# Fitting a minibinder to a MoaD/ThiS protein

The surface covered by this binder was a patch of largely hydrophobic beta strands, bordered by loops and charged side chains. It belonged to the target, a MoaD/ThiS family protein from Brevundimonas.

Target sequence: MAVVKLFGTLGDIAGWSEATLDGATLGQIKAAAAGDNARLADHLDHRSTLVILNATLTPHSLRSDDLPIAPEDEVAFGSPVGGG

Starting minibinder, 76 residues: SLDLKDYGAEQLIQIARILAEAIIDKHKDNPDKEKIKQEFKKAIKVIEEDADEEKGKTAIDFIKQFAKDHGIDLDD

Modelled complex:
Amino acid sequence: MAVVKLFGTLGDIAGWSEATLDGATLGQIKAAAAGDNARLADHLDHRSTLVILNATLTPHSLRSDDLPIAPEDEVAFGSPVGGG
Amino acid sequence: SLDLKDYGAEQLIQIARILAEAIIDKHKDNPDKEKIKQEFKKAIKVIEEDADEEKGKTAIDFIKQFAKDHGIDLDD
Repeated sequence: MAVVKLFGTLGDIAGWSEATLDGATLGQIKAAAAGDNARLADHLDHRSTLVILNATLTPHSLRSDDLPIAPEDEVAFGSPVGGG
Repeated sequence: SLDLKDYGAEQLIQIARILAEAIIDKHKDNPDKEKIKQEFKKAIKVIEEDADEEKGKTAIDFIKQFAKDHGIDLDD
């Protein structure tokens, strides 16, 4: 299970800012974070949404749903544009 | 690349804030000043490499001040 954190407006959309979720890939983590919340799912898939893996900003070229996520990884998402 | 050169200075500060907050939050339970310092330096390097030089300058200054406010001196 990985620690997932939401920064910026994403926490307001989700109703939470930190959770431990099951997933072995970025796509599985995004699906677990969104659940039935279609607005959160859309934001997590948005090109401008930041993906920060273990305090390192993930380049756009590596932001695929197949990106491996280890059990003790921390995955943070943030929207730099929508809430500012 | 992250296409940071297309962002204005205010947007780059928002990106920098999110990165800095994520760095501090990751280490909140077991702070290691040297690891935190290296992670802030990495965040600055990303902005230096991918953002417009002049617009990225304010975001880098934000990260330096944010780090200083948390006891991390990036300028040694």

The binder's first helix lay across target F7, L50, I52 and P80, while its N-terminal loop and second helix touched the edges. Every structure and effect on binding here was a computed estimate, and none was measured.

## The first helix and its neighbours

Q14→N with K42→S was predicted to have essentially no effect on binding compared with the start. On the first helix, N14 kept touching target P80 and added a hydrogen bond to its backbone, while S42 on the second helix lost contact with target T56. Gain and loss may have cancelled, and neither mutation was kept.

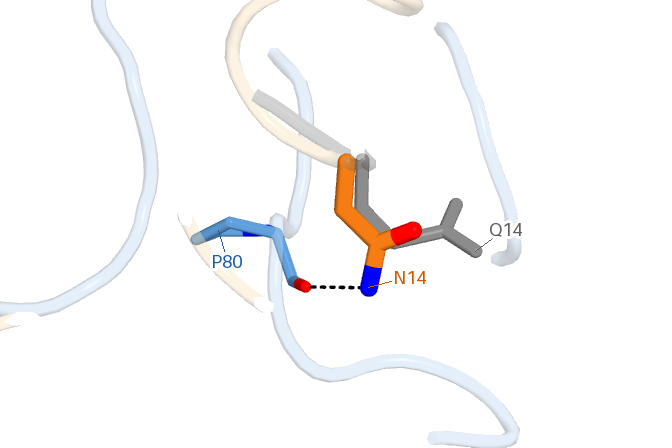
Q14→N beside target P80, with the old side chain in gray, the new one in orange and the target in blue. In every panel, a dashed line is a polar contact in that particular model; some don't hold up in repeat predictions, and the text doesn't count them.

The next candidate carried L19→A, K26→L and K42→V; predicted affinity fell sharply relative to the start. Binder L19 had rested against target I52 and L57, K26 against target N54 and E74, and K42 against target T56. The mutant could not be placed reliably, so its contacts offered no explanation.

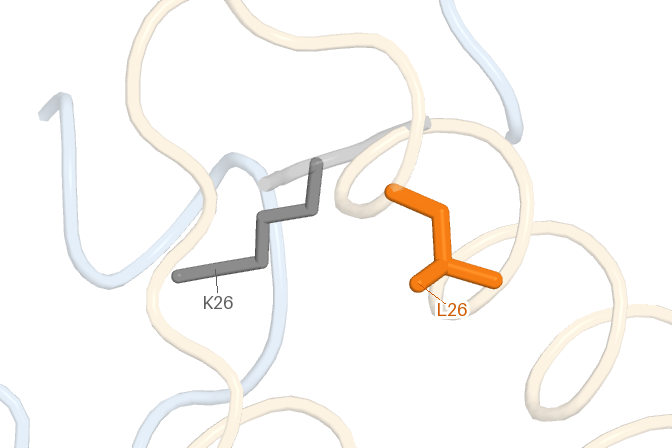
K26→L, with the old binder laid onto the new pose.

After Y7→F and K26→R, modelled binding improved, and both were carried forward. Near the end of the first helix, R26 kept the lysine's contacts, reached target A55 and formed a salt bridge with target E74. Binder F7, in the N-terminal loop, made no lasting contact where tyrosine had grazed target S48, so the arginine seemed the likelier contributor, though it was not tested alone.

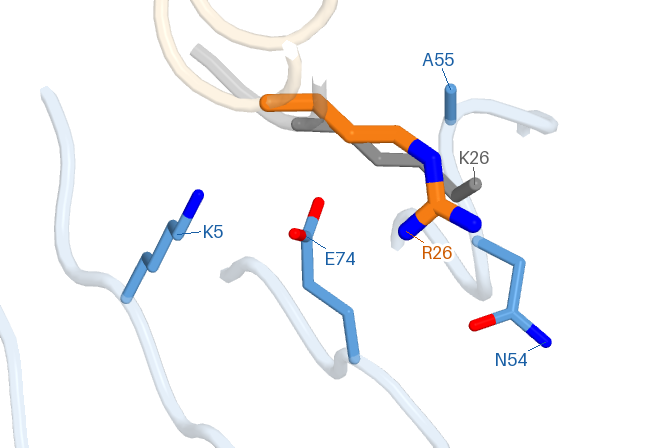
K26→R with target K5, N54, A55 and E74.

The predicted affinity of the K42→R, D69→N candidate came out ahead of the best design so far, and both mutations stayed. Binder K42 had only brushed target T56, whereas the longer arginine hydrogen-bonded to it. Position 69, on the third helix, had no stable target contact either way, although an indirect effect remained possible.

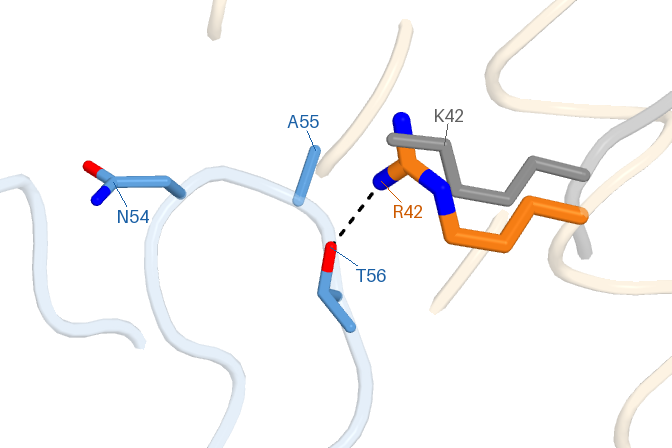
K42→R with target N54, A55 and T56.

## The hydrophobic centre

What I15→Y and R42→H did, basically, was reduce predicted binding by a wide margin. On the first helix, I15 had sat against target L50 and P80; tyrosine traded P80 for target L57, perhaps because its ring fitted the original space poorly. Binder H42 still touched target T56, but without the hydrogen bond.

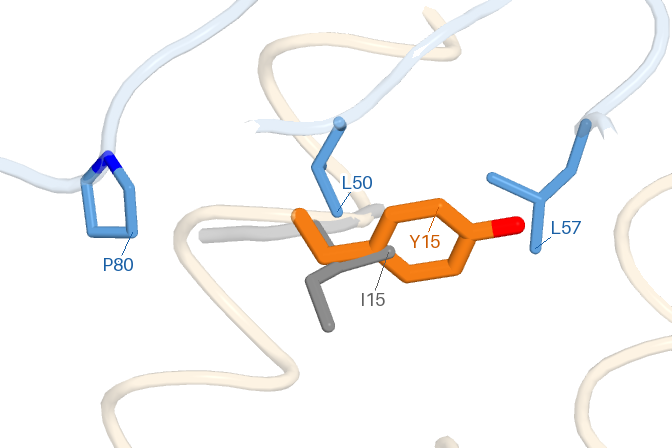
I15→Y among target L50, L57 and P80.

Q11→I, I15→E and L19→I, all on the first helix, weakened computed binding. E15 stayed against target L50 and P80, nonpolar company in which a charge was probably costly. Binder position 19 shifted from target I52 to L57, and position 11 left target V81 for a faint touch on P80.

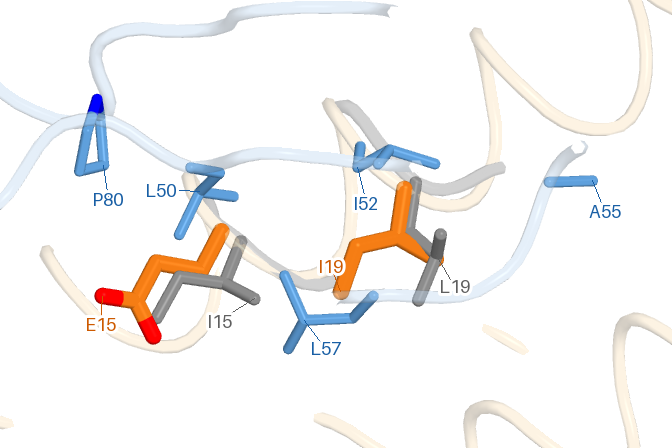
I15→E and L19→I with target L50, I52, L57 and P80.

With A22→Y and R26→T on the binder, expected affinity dropped far below that of the best design so far. A22, on the first helix, had nestled against target F7 and I52. Tyrosine kept these and added hydrogen bonds to target E74 and the A55 backbone. However, the short T26 lost arginine's salt bridge and its hydrogen bond to target N54, and binder R42 lost its bond to target T56. The new contacts apparently could not compensate.

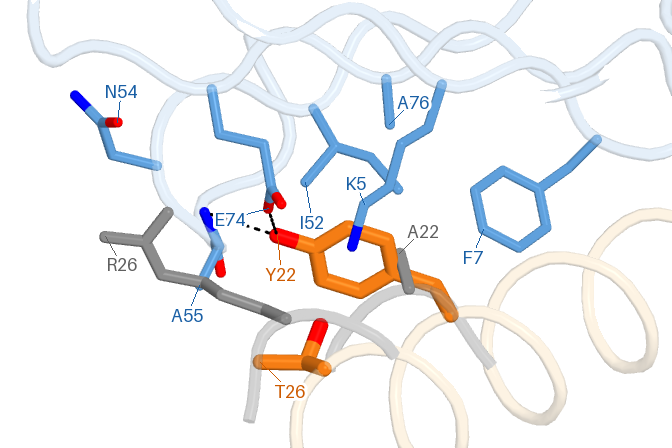
A22→Y and R26→T with target F7, I52, N54, A55 and E74.

Binding after Q14→N and A22→E was greatly reduced in the prediction. Binder N14 still touched target P80. E22 gained a salt bridge to target K5, but left target I52 and sat near the like-charged E74, while binder R26 lost its hydrogen bond to target N54. Like tyrosine, glutamate may have crowded a spot suited to a small side chain.

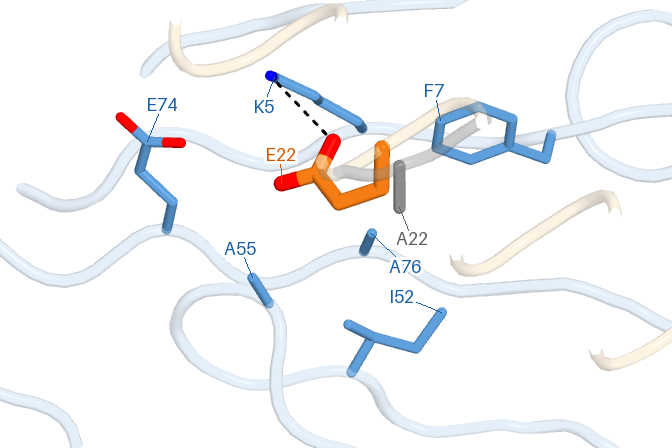
A22→E with target K5, F7, I52, E74 and A76.

## The rim and its charges

Set against the best design so far, the Q11→E, E34→A and D61→A candidate came out ahead in computed affinity, and all three were kept. Binder E11 only skimmed target P80 and V81, where glutamine had leaned on V81, and binder S1 gained contact with target H60. Positions 34 and 61, on the second and third helices, had no lasting target contact before or after. The contacts did not explain the gain.

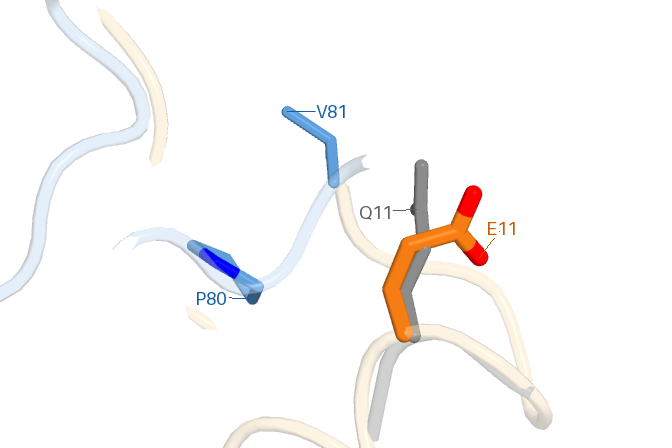
Q11→E beside target P80 and V81.

The effect of E11→Q with K28→E was to cut predicted binding severely. Binder position 11 made the same faint contacts as before. K28, in the loop after the first helix, had formed a salt bridge with target E18 despite lying near target K5, and glutamate found no partner there. That lost bridge was a plausible cause, though the reversal at 11 could also have mattered.

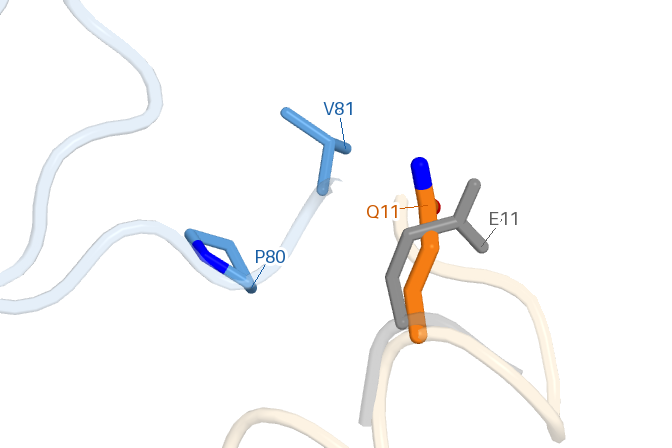
E11→Q beside target P80 and V81.

Q14→M with R26→H left modelled binding about the same, and neither was adopted. Binder M14 lay against target P80 as glutamine had. H26 kept arginine's neighbours and hydrogen-bonded to target E74, suggesting that a polar link there need not be a salt bridge.

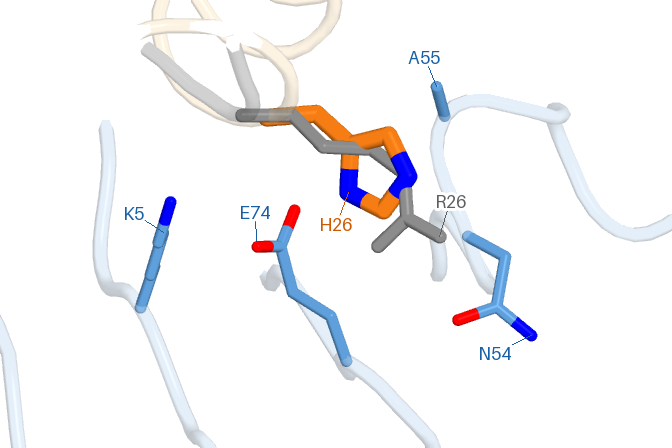
R26→H with target K5, N54, A55 and E74.

Another candidate carried F7→H and K28→Y; its predicted affinity decreased steeply. In the best design so far, binder F7 had settled against target S48 and P80. Histidine held neither, Y28 lost the bridge to target E18, and binder L4 and L19 came away from target L57. Either mutation could have loosened the interface.

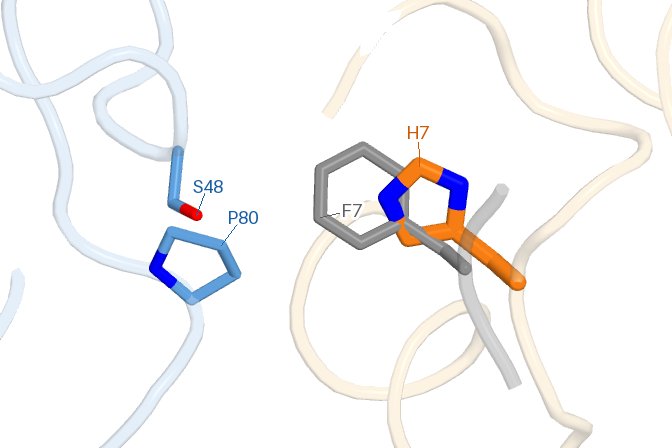
Binder F7→H with target S48 and P80.

After L19→E and R26→K, binding was expected to be far weaker, and no trustworthy pose emerged. Binder R26 had bonded to target N54 and E74, but lysine had been accommodated there at the start. Suspicion therefore fell more on E19, which put a charge where leucine had met the target's hydrophobic I52 and L57.

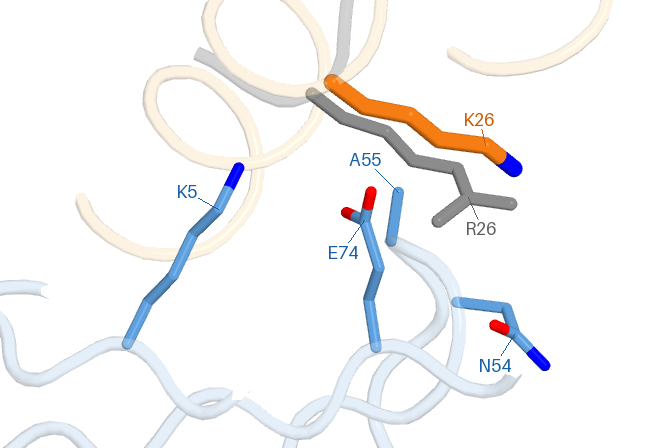
R26→K with target K5, N54, A55 and E74.

The computed affinity of the S1→M, R26→E candidate came out far behind the best design so far. Binder E26 lost the hydrogen bond to target N54 and faced target E74 with a like charge, presumably turning attraction into repulsion. At the binder's N-terminus, methionine only grazed target H60, which serine had rested against.

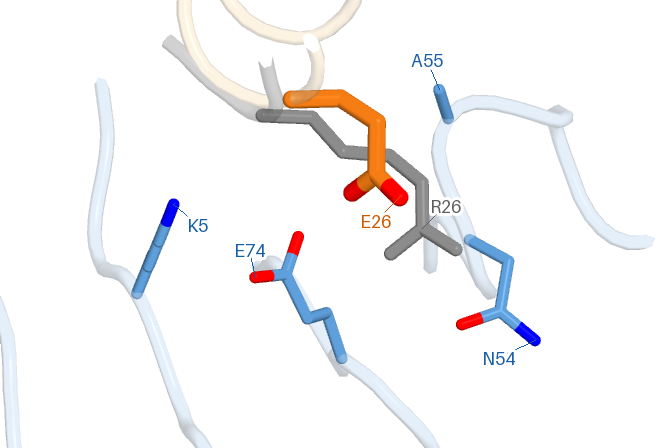
R26→E with target K5, N54, A55 and E74.

## The N-terminal loop and the patch around target P80

What F7→N and I15→W did was reduce predicted binding drastically. Binder N7 gave up the ring's contacts with target S48 and P80. W15 kept target L50 but exchanged P80 for L57, just as tyrosine had, again suggesting too little room for an aromatic side chain.

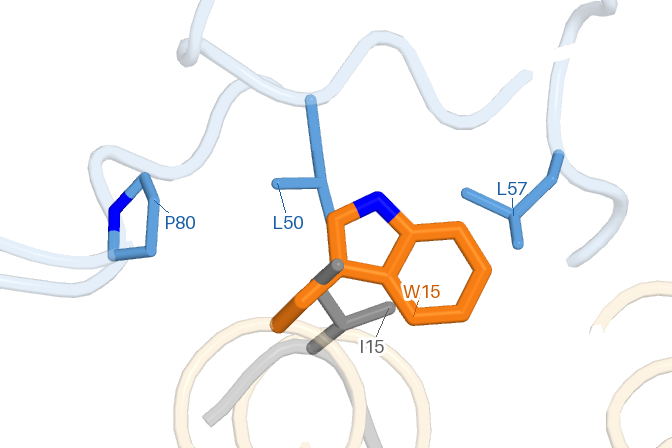
I15→W among target L50, L57 and P80.

L2→N with I15→V improved predicted binding, and both were carried forward. The smaller valine preserved the contacts with target L50 and P80. In the binder's loop, position 2 moved from target R47, S48 and H60 to L57 and P59, and binder D6 gained a salt bridge with target R47. The rearranged loop, the trimmer side chain or both may have helped.

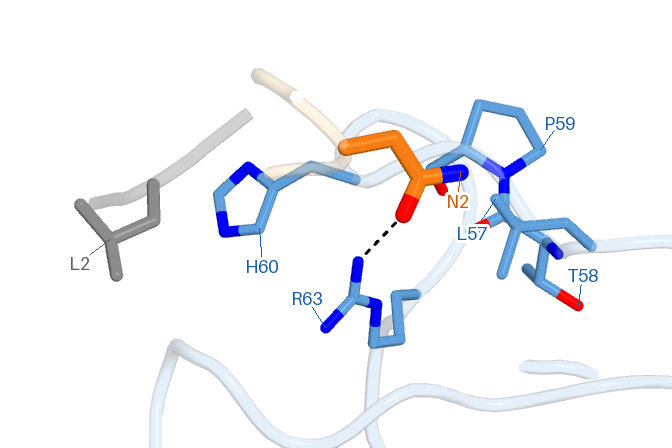
L2→N with target L57, P59 and H60, the old binder laid onto the new pose.

With F7→Y and D52→K on the binder, modelled affinity decreased relative to the best design so far. Binder Y7 stayed on target P80 and hydrogen-bonded to the backbone of target S48, but the bridge from binder D6 to target R47 disappeared, perhaps outweighing that gain. Position 52, in a binder loop, made no stable target contact, though its charge reversal could have acted indirectly.

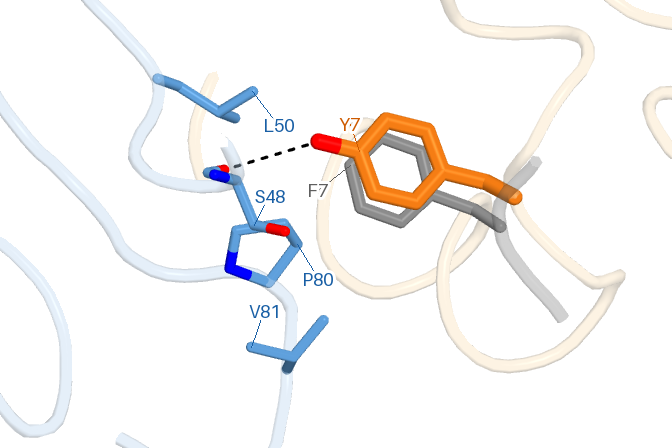
Binder F7→Y with target S48, L50, P80 and V81.

## The whole interface

The best design overall combined L2→N, Y7→F, Q11→E, I15→V, K26→R, E34→A, K42→R, D61→A and D69→N. It was predicted to bind far better than the start, with a confidently modelled interface.

Final sequence: SNDLKDFGAEELIQVARILAEAIIDRHKDNPDKAKIKQEFKRAIKVIEEDADEEKGKTAIAFIKQFAKNHGIDLDD

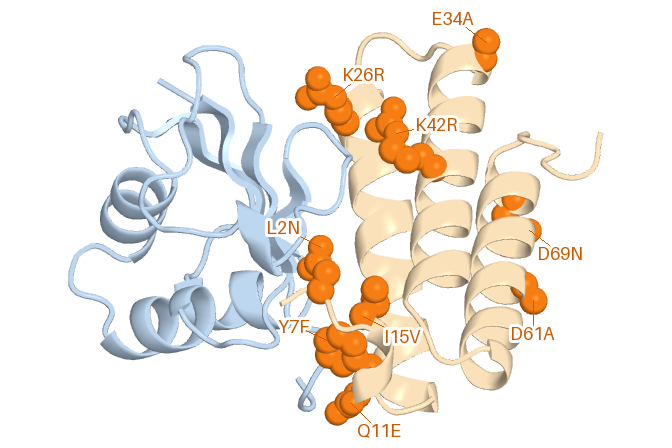
The final complex, with the target in pale blue, the binder in pale orange and the mutated side chains as orange spheres.

Because mutations always came in groups, the preferences at single positions remained inferences. At the centre, the predictions favored a compact hydrophobic face on the binder: valine or isoleucine at 15 against target L50 and P80, the unchanged I18 alongside, leucine at 19 against target I52 and L57, and alanine at 22 against target F7 and I52. Phenylalanine at binder position 7 extended that face over target S48 and P80, while position 14 appeared tolerant.

Around the rim, they favored complementary polar partners: binder R26 for target N54 and E74, with histidine a possible substitute, binder K28 for target E18, and binder R42 for target T56. Aspartates completed the pattern, with binder D25 meeting target K5, and binder D3 and D6 meeting target R47. The predictions argued against aromatic bulk at binder positions 15 and 22, negative charge at 15, 19, 22, 26 and 28, and more polar replacements for the phenylalanine at 7.